The starting design is an antibody Fv modelled against a WGR domain-containing protein from Morganellaceae.

Starting design: VH: QVQLVQSGAEVKKPGASVKVSCKASGYTFYDDNMNWMRQAPGQGLEWMGWIDLDNGGTTYADKFQGRVTFTLDTSISTAYMELSRLRSDDTAVYYCARNGYEIDLPLYWGQGTLVTVSS VL: DVVMTQSPLSLPVTLGQPASISCRSSQSFAGKYKYLLFHWYLQKPGQSPQLLIYLGFRRLSGVPDRFSGSGSGTDFTLKISRVEAEDVGVYYCMQTIKLPLTFGQGTKLEIK

Target: MVKQISTHSQEYRGFIIITLPRNATRKITQYHVTLSDGDDSCHSFGKFDALAQATGFIDSLFDKK

This is the structural model for those sequences.
Amino acid sequence: MVKQISTHSQEYRGFIIITLPRNATRKITQYHVTLSDGDDSCHSFGKFDALAQATGFIDSLFDKK
Amino acid sequence: QVQLVQSGAEVKKPGASVKVSCKASGYTFYDDNMNWMRQAPGQGLEWMGWIDLDNGGTTYADKFQGRVTFTLDTSISTAYMELSRLRSDDTAVYYCARNGYEIDLPLYWGQGTLVTVSS
Amino acid sequence: DVVMTQSPLSLPVTLGQPASISCRSSQSFAGKYKYLLFHWYLQKPGQSPQLLIYLGFRRLSGVPDRFSGSGSGTDFTLKISRVEAEDVGVYYCMQTIKLPLTFGQGTKLEIK
Repeated sequence: MVKQISTHSQEYRGFIIITLPRNATRKITQYHVTLSDGDDSCHSFGKFDALAQATGFIDSLFDKK
Repeated sequence: QVQLVQSGAEVKKPGASVKVSCKASGYTFYDDNMNWMRQAPGQGLEWMGWIDLDNGGTTYADKFQGRVTFTLDTSISTAYMELSRLRSDDTAVYYCARNGYEIDLPLYWGQGTLVTVSS
Repeated sequence: DVVMTQSPLSLPVTLGQPASISCRSSQSFAGKYKYLLFHWYLQKPGQSPQLLIYLGFRRLSGVPDRFSGSGSGTDFTLKISRVEAEDVGVYYCMQTIKLPLTFGQGTKLEIK
């Protein structure tokens, strides 16, 4: 389903999910859904508290008829 | 519920500076971007830039680079926008607007602060 | 900068009738899912702007289903199937293709 690209990134259905680990201000691991432009641009779509929420969000984008 | 409360209206003379505050409540202050927008009377919306609430990193629209400064006081959950060397065409309502957590777009808006610049 | 051009700029509508607002961007995104980079805001009289439609088609929670968004390429549309009195205000499209974030000029919807 998801494909691990690096230590903190996975690919899912053309999107990049970036894992933002816990630190002093971020008390839970977050999953940042992004989409890369072929020109090194990166477009943020939101953060989620679980990987399944991130993949669920991406899946919902394909329900638009 | 996230609420953003801005400081009151200001009247300034050309050449002065103004500092608008935006106090957040009902949400953790440090998890996304705080945008600053303005709207001149009878005109549309113009993005001035944002500050990353996690690390304080700023991005300014080129039009305002060198005149605007965004800062944070995280101890009181407050963001600030300071605009210097004011001119009459800086007269506008200034808004802070915070991105949402799962909606990474300006989602929660302050009530606006009217800044009037007149000689 | 990406220029967003709205039409019409003034939209008088009879209650219960449909309304349609167009927005065109001066640039497009090269990747897939370009429509995800366009959003709609409503500013009701005397209020701050509020997000209405994001990612091209998704309604923010609490937005009635008579509002819908669509688009392709550089052309995007907001539709209201049946206009109600509470829909009065100025509608702005906004793009997240590139910084700076830019808004259309606004479309003032009013009941005639």

Every structure and outcome here is a computed prediction, untested by experiment. Numbering runs sequentially along each chain rather than by an antibody scheme.

Heavy CDR3 lies along a target strand, where heavy Y101 pairs backbone to backbone with target K47 and heavy D104 hydrogen-bonds to target S44. Light CDR1 and CDR2 cover a hydrophobic patch formed by target strand residues F15, L35 and F45 and helix residues F57, L61 and F62. This design is the current lead until a candidate displaces it.

The first candidate combines heavy E102L with light A30R, Y35R and F57L. Heavy E102 rests against target F48, light A30 grazes target D37, and both light aromatics touch target K64, with light F57 also reaching target L61. Predicted binding is weaker. No reliable pose emerges, so contacts cannot tell us which mutation is responsible.

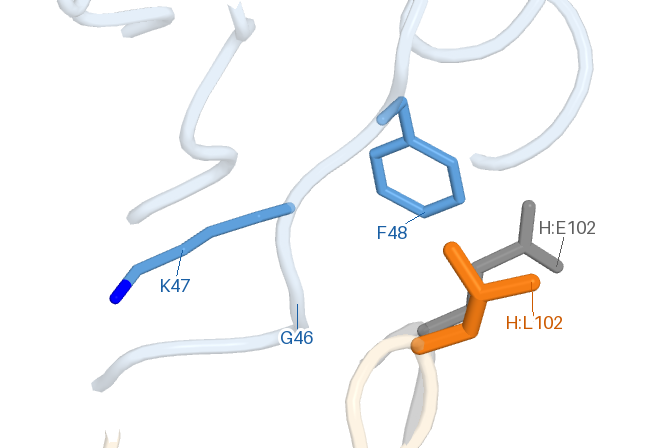
Heavy E102L, with the old side chain in gray, the new one in orange, and target G46, K47 and F48 in blue. These views use one predicted model apiece and draw its polar contacts as dashes; some don't hold up in repeat predictions, and the text doesn't count them.

Next come light G31T and Y35H, where the glycine skims target D37 and the tyrosine leans on target K64. The pair is predicted to be neutral, and the current lead stays. Neither new residue holds a target contact, which suggests that the tyrosine's contact is dispensable.

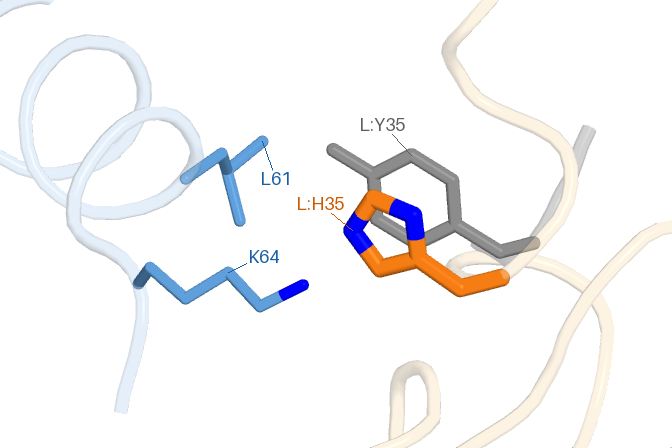
Light Y35H near target L61 and K64.

Light L55W replaces a CDR2 leucine that sits against target F45 and F57. Predicted affinity increases greatly, and this candidate becomes the current lead. The tryptophan keeps both contacts and adds target L61. Elsewhere, light L37 gains target F45 and light Y33 bonds to the backbone of target R13. Because the mutation comes alone, it earns the credit: the broad indole probably fills the hydrophobic space between strand and helix more completely than leucine can.

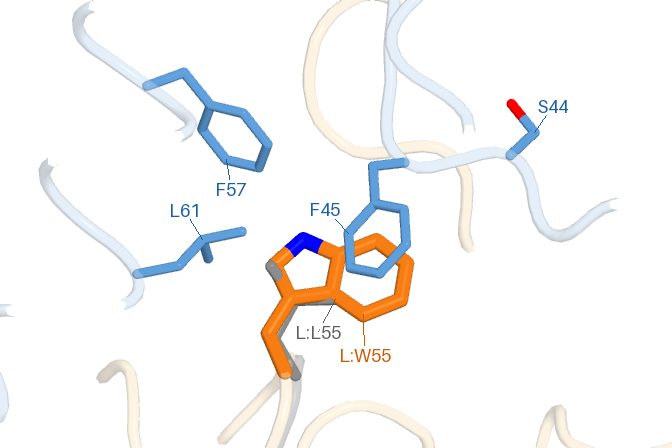
Light L55W with target S44, F45, F57 and L61.

Heavy Y101F and I103L arrive with light L37W and F57M. Heavy Y101 contacts target Q30 and K47, hydrogen-bonding to both, and heavy I103 brushes target F45. Light L37 meets target H43 and F45, while light F57 meets target L61 and K64. The candidate scores far below the current lead. It has no dependable pose, so crowding by the bulky tryptophan at light 37 is only a guess.

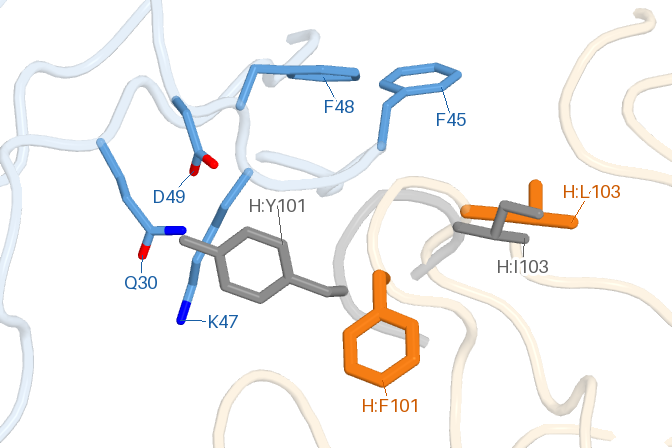
Heavy Y101F and I103L with target Q30, F45, K47, F48 and D49.

Light T96V alters a CDR3 residue that makes a backbone hydrogen bond to target H43. The mutation is predicted to be deleterious. That bond survives, although light L37 loses target F45. Valine has nearly threonine's shape but no hydroxyl, so the hydroxyl may help position the neighbouring loops.

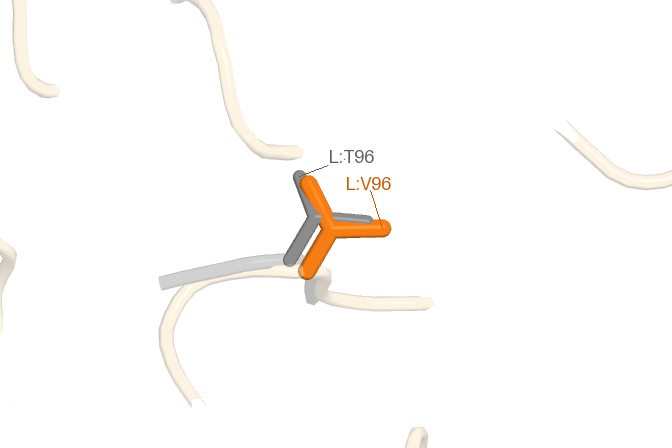
Light T96V, with no target residue close enough to be drawn.

Another candidate carries light Y33F, Y35D, L37I and R58Q. Light Y33 bonds to the backbone of target R13 and nestles among target F15, L35 and F62. Light Y35 touches target K64, light L37 touches target H43 and F45, and light R58 bonds to target S60. Predicted affinity decreases. The phenylalanine keeps the hydrophobic contacts, the aspartate forms a salt bridge with target K64, and the glutamine bonds to the backbone of target S60, but the isoleucine loses its hold. That loss may matter, though nothing isolates it. Notice that a new salt bridge does not guarantee a gain.

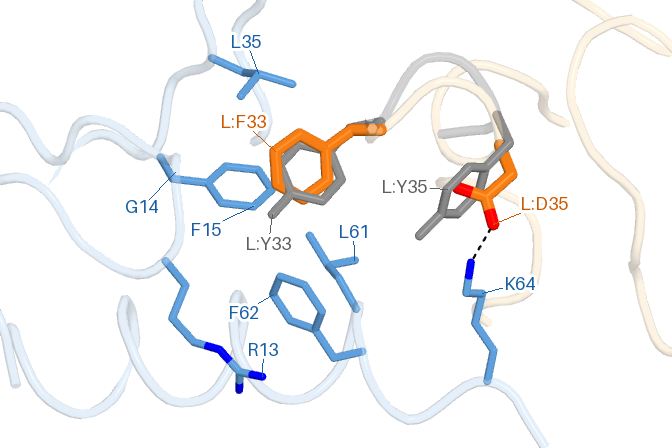
Light Y33F and Y35D with target R13, F15, L35, F62 and K64.

Heavy E102L and light Y35D are now paired, replacing residues that contact target F48 and K64, respectively. Predicted binding is much weaker. The leucine still touches target F48, while the aspartate has no lasting partner. Since histidine at light 35 loses the same contact harmlessly, the cost plausibly comes from adding negative charge there, removing the heavy glutamate, or both.

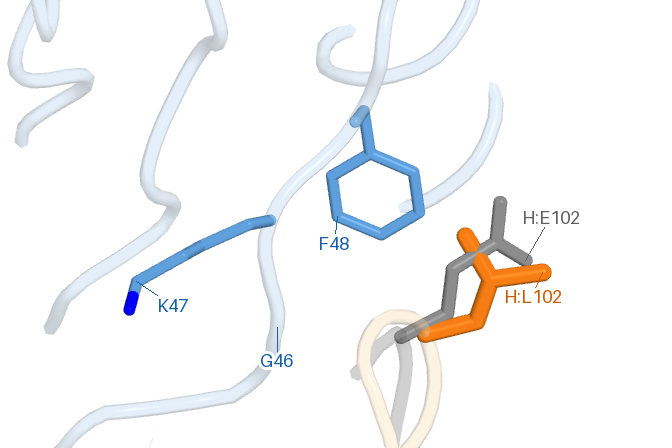
Heavy E102L beside target G46, K47 and F48.

The next set is heavy Y30D and E102Q with light W55L and I97L. In the current lead, heavy Y30 has no stable contact, heavy E102 meets target F48, light W55 spans target F45, F57 and L61, and light I97 grazes target H43. This candidate scores below the current lead. The glutamine retains target F48, but light L55 falls short of target L61, and heavy D104 loses its backbone pairing with target F45. Given the earlier single mutation, removing the tryptophan is a likely contributor.

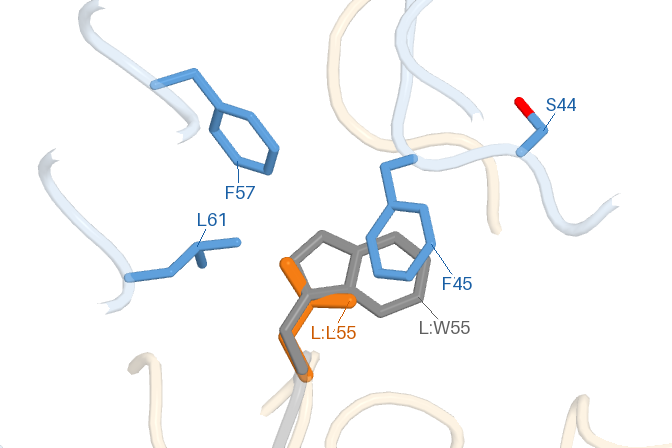
Light W55L with target S44, F45, F57 and L61.

Light Y33F and R58K change the tyrosine bonded to the backbone of target R13 and the arginine bonded to target S60. Predicted binding is stronger, and both mutations enter the current lead. The phenylalanine gives up the hydrogen bond but adds target G14 to its hydrophobic neighbours, and the lysine keeps the bond to target S60. The ring at light 33 seems to matter more than its hydroxyl, though either mutation could supply the gain.

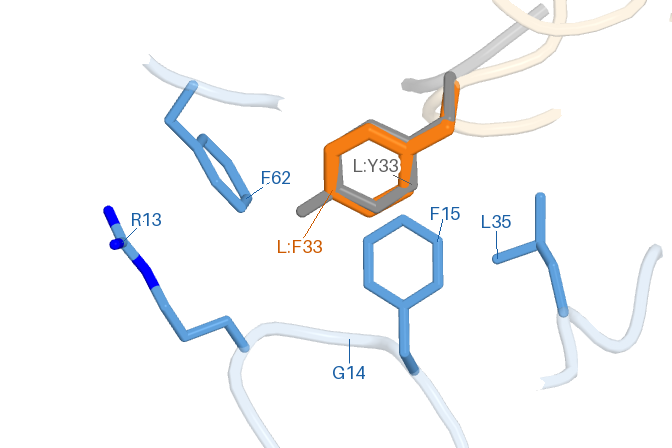
Light Y33F among target R13, G14, F15, L35 and F62.

Light Y35T, on its own, removes the ring lying against target K64. Predicted affinity is essentially unchanged, and the mutation is not kept. Threonine makes no persistent contact, further evidence that this ring contributes little.

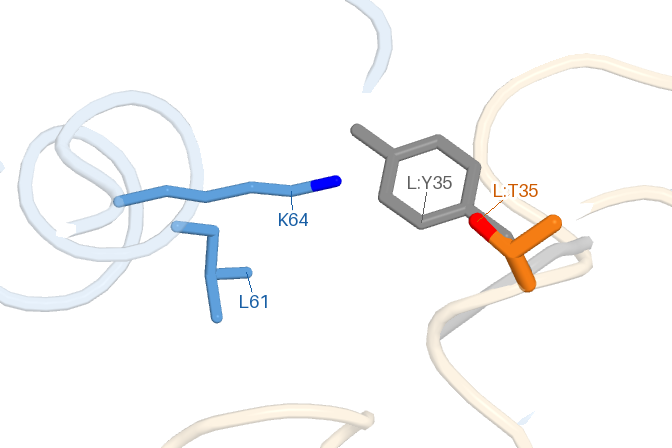
Light Y35T near target L61 and K64.

Heavy F29Y and Y101S are combined with light F33Y and I97L. Heavy F29 has no regular target partner, whereas heavy Y101 engages target Q30, K47 and D49. Light F33 sits in the hydrophobic patch, and light I97 skims target H43. The combination is predicted to be beneficial and becomes the current lead. The serine keeps only the backbone pairing with target K47, light Y33 regains its bond to target R13, and the other two positions gain no contacts. A large ring at heavy 101 thus appears unnecessary, but the contacts do not explain the improvement.

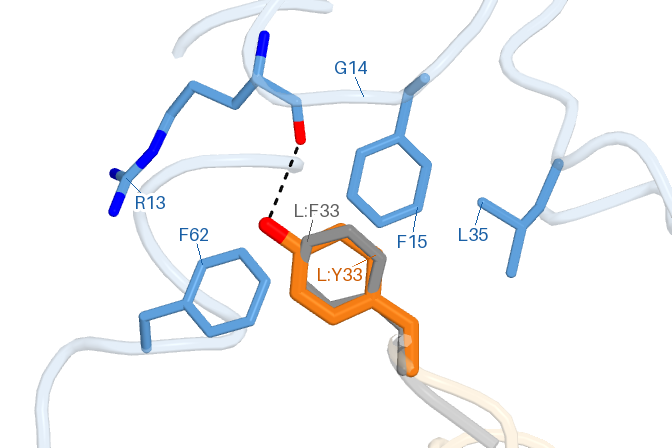
Light F33Y among target R13, G14, F15, L35 and F62.

Heavy S101F and light L97D replace the serine paired with target K47 and the leucine brushing target H43. Predicted affinity decreases sharply. The backbone pairing persists, and the aspartate hydrogen-bonds to target H43 but lies close to target D37. Repulsion between the two carboxylates is a reasonable explanation, although phenylalanine at heavy 101, also present in an earlier low-scoring candidate, may share the blame.

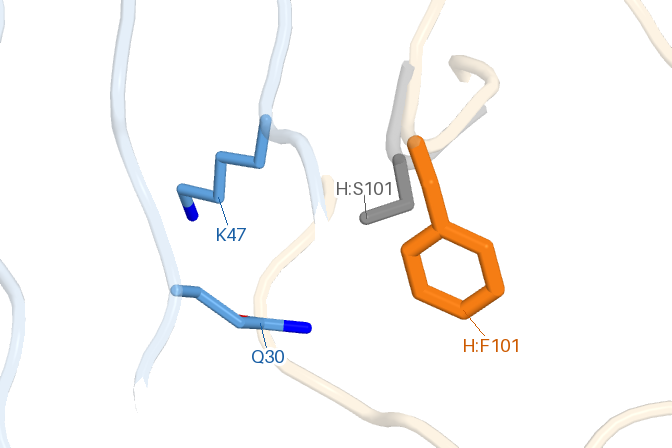
Heavy S101F with target Q30 and K47.

Heavy E102H and D104N come with light W55L and K58R. Heavy E102 touches target F48, and heavy D104 bonds to target S44 and pairs with the backbone of target F45. Light W55 bridges strand and helix, while light K58 bonds to target S60. The set is predicted to be strongly deleterious. The histidine keeps target F48 and the arginine reaches target S60 and L61, but the asparagine loses the backbone pairing and the leucine loses target L61. That pairing also disappears in the earlier candidate containing light W55L, so the asparagine may not be the cause.

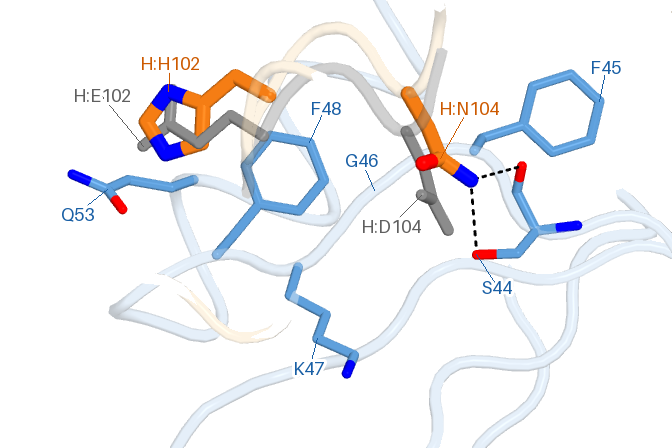
Heavy D104N and E102H along target S44 to F48, with target Q53.

Heavy Y30N and light L97Y alter residues in glancing contact with target T25 and H43, respectively. The candidate scores about level with the current lead, which stays. The asparagine makes no stable contact, and the tyrosine forms a backbone hydrogen bond to target H43. Light L36 meanwhile loses target F15, so gains and losses may cancel.

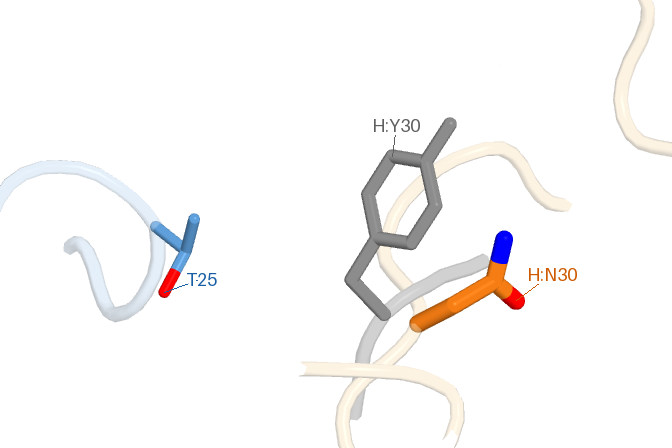
Heavy Y30N near target T25.

Heavy D31A and D32L join light Y35M and R59S. Heavy D31 has a backbone hydrogen bond to target K47, which heavy D32 only brushes. Light Y35 now grazes target F62, and light R59 has no firm partner. Predicted binding is about the same, and none is carried forward. None of the new residues holds a contact, suggesting that these positions are peripheral.

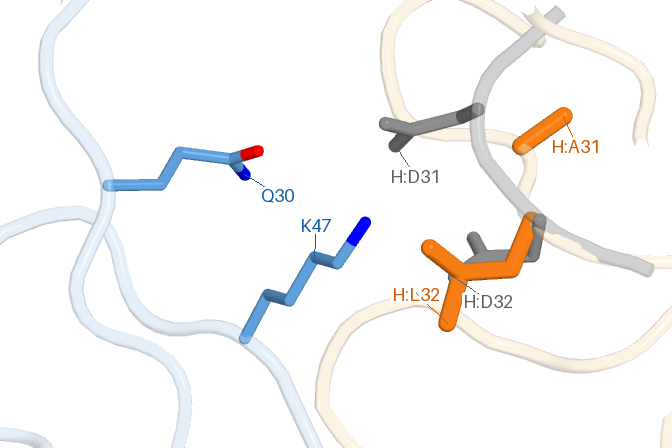
Heavy D31A and D32L with target Q30 and K47.

The best design overall carries heavy F29Y and Y101S with light L55W, R58K and I97L. Its interface is confidently modelled, and its predicted binding is far stronger than the starting design's.

Final design: VH: QVQLVQSGAEVKKPGASVKVSCKASGYTYYDDNMNWMRQAPGQGLEWMGWIDLDNGGTTYADKFQGRVTFTLDTSISTAYMELSRLRSDDTAVYYCARNGSEIDLPLYWGQGTLVTVSS VL: DVVMTQSPLSLPVTLGQPASISCRSSQSFAGKYKYLLFHWYLQKPGQSPQLLIYWGFKRLSGVPDRFSGSGSGTDFTLKISRVEAEDVGVYYCMQTLKLPLTFGQGTKLEIK

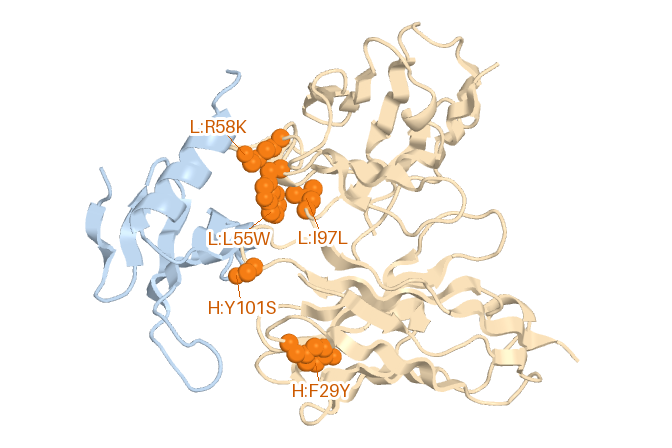
The final complex, with the target in pale blue, the binder in pale orange and side chains that differ from the start as orange spheres.

Against this target, the predictions most clearly favor tryptophan at light 55, covering target F45, F57 and L61. Around it, they favor an aromatic ring at light 33, retained leucines at light 36 and 37, a hydrogen-bond donor such as lysine at light 58, and threonine over valine at light 96. Heavy CDR3 pairs with the target strand through its backbone, and serine suffices at heavy 101. Heavy E102 and D104 are best retained, since every candidate changing them scores lower, although always alongside other mutations. Heavy 30 to 32 and light 35 tolerate several uncharged replacements. The predictions argue against shrinking light 55 to leucine and, less certainly, against a charge at light 35 or an acidic residue at light 97, beside target D37.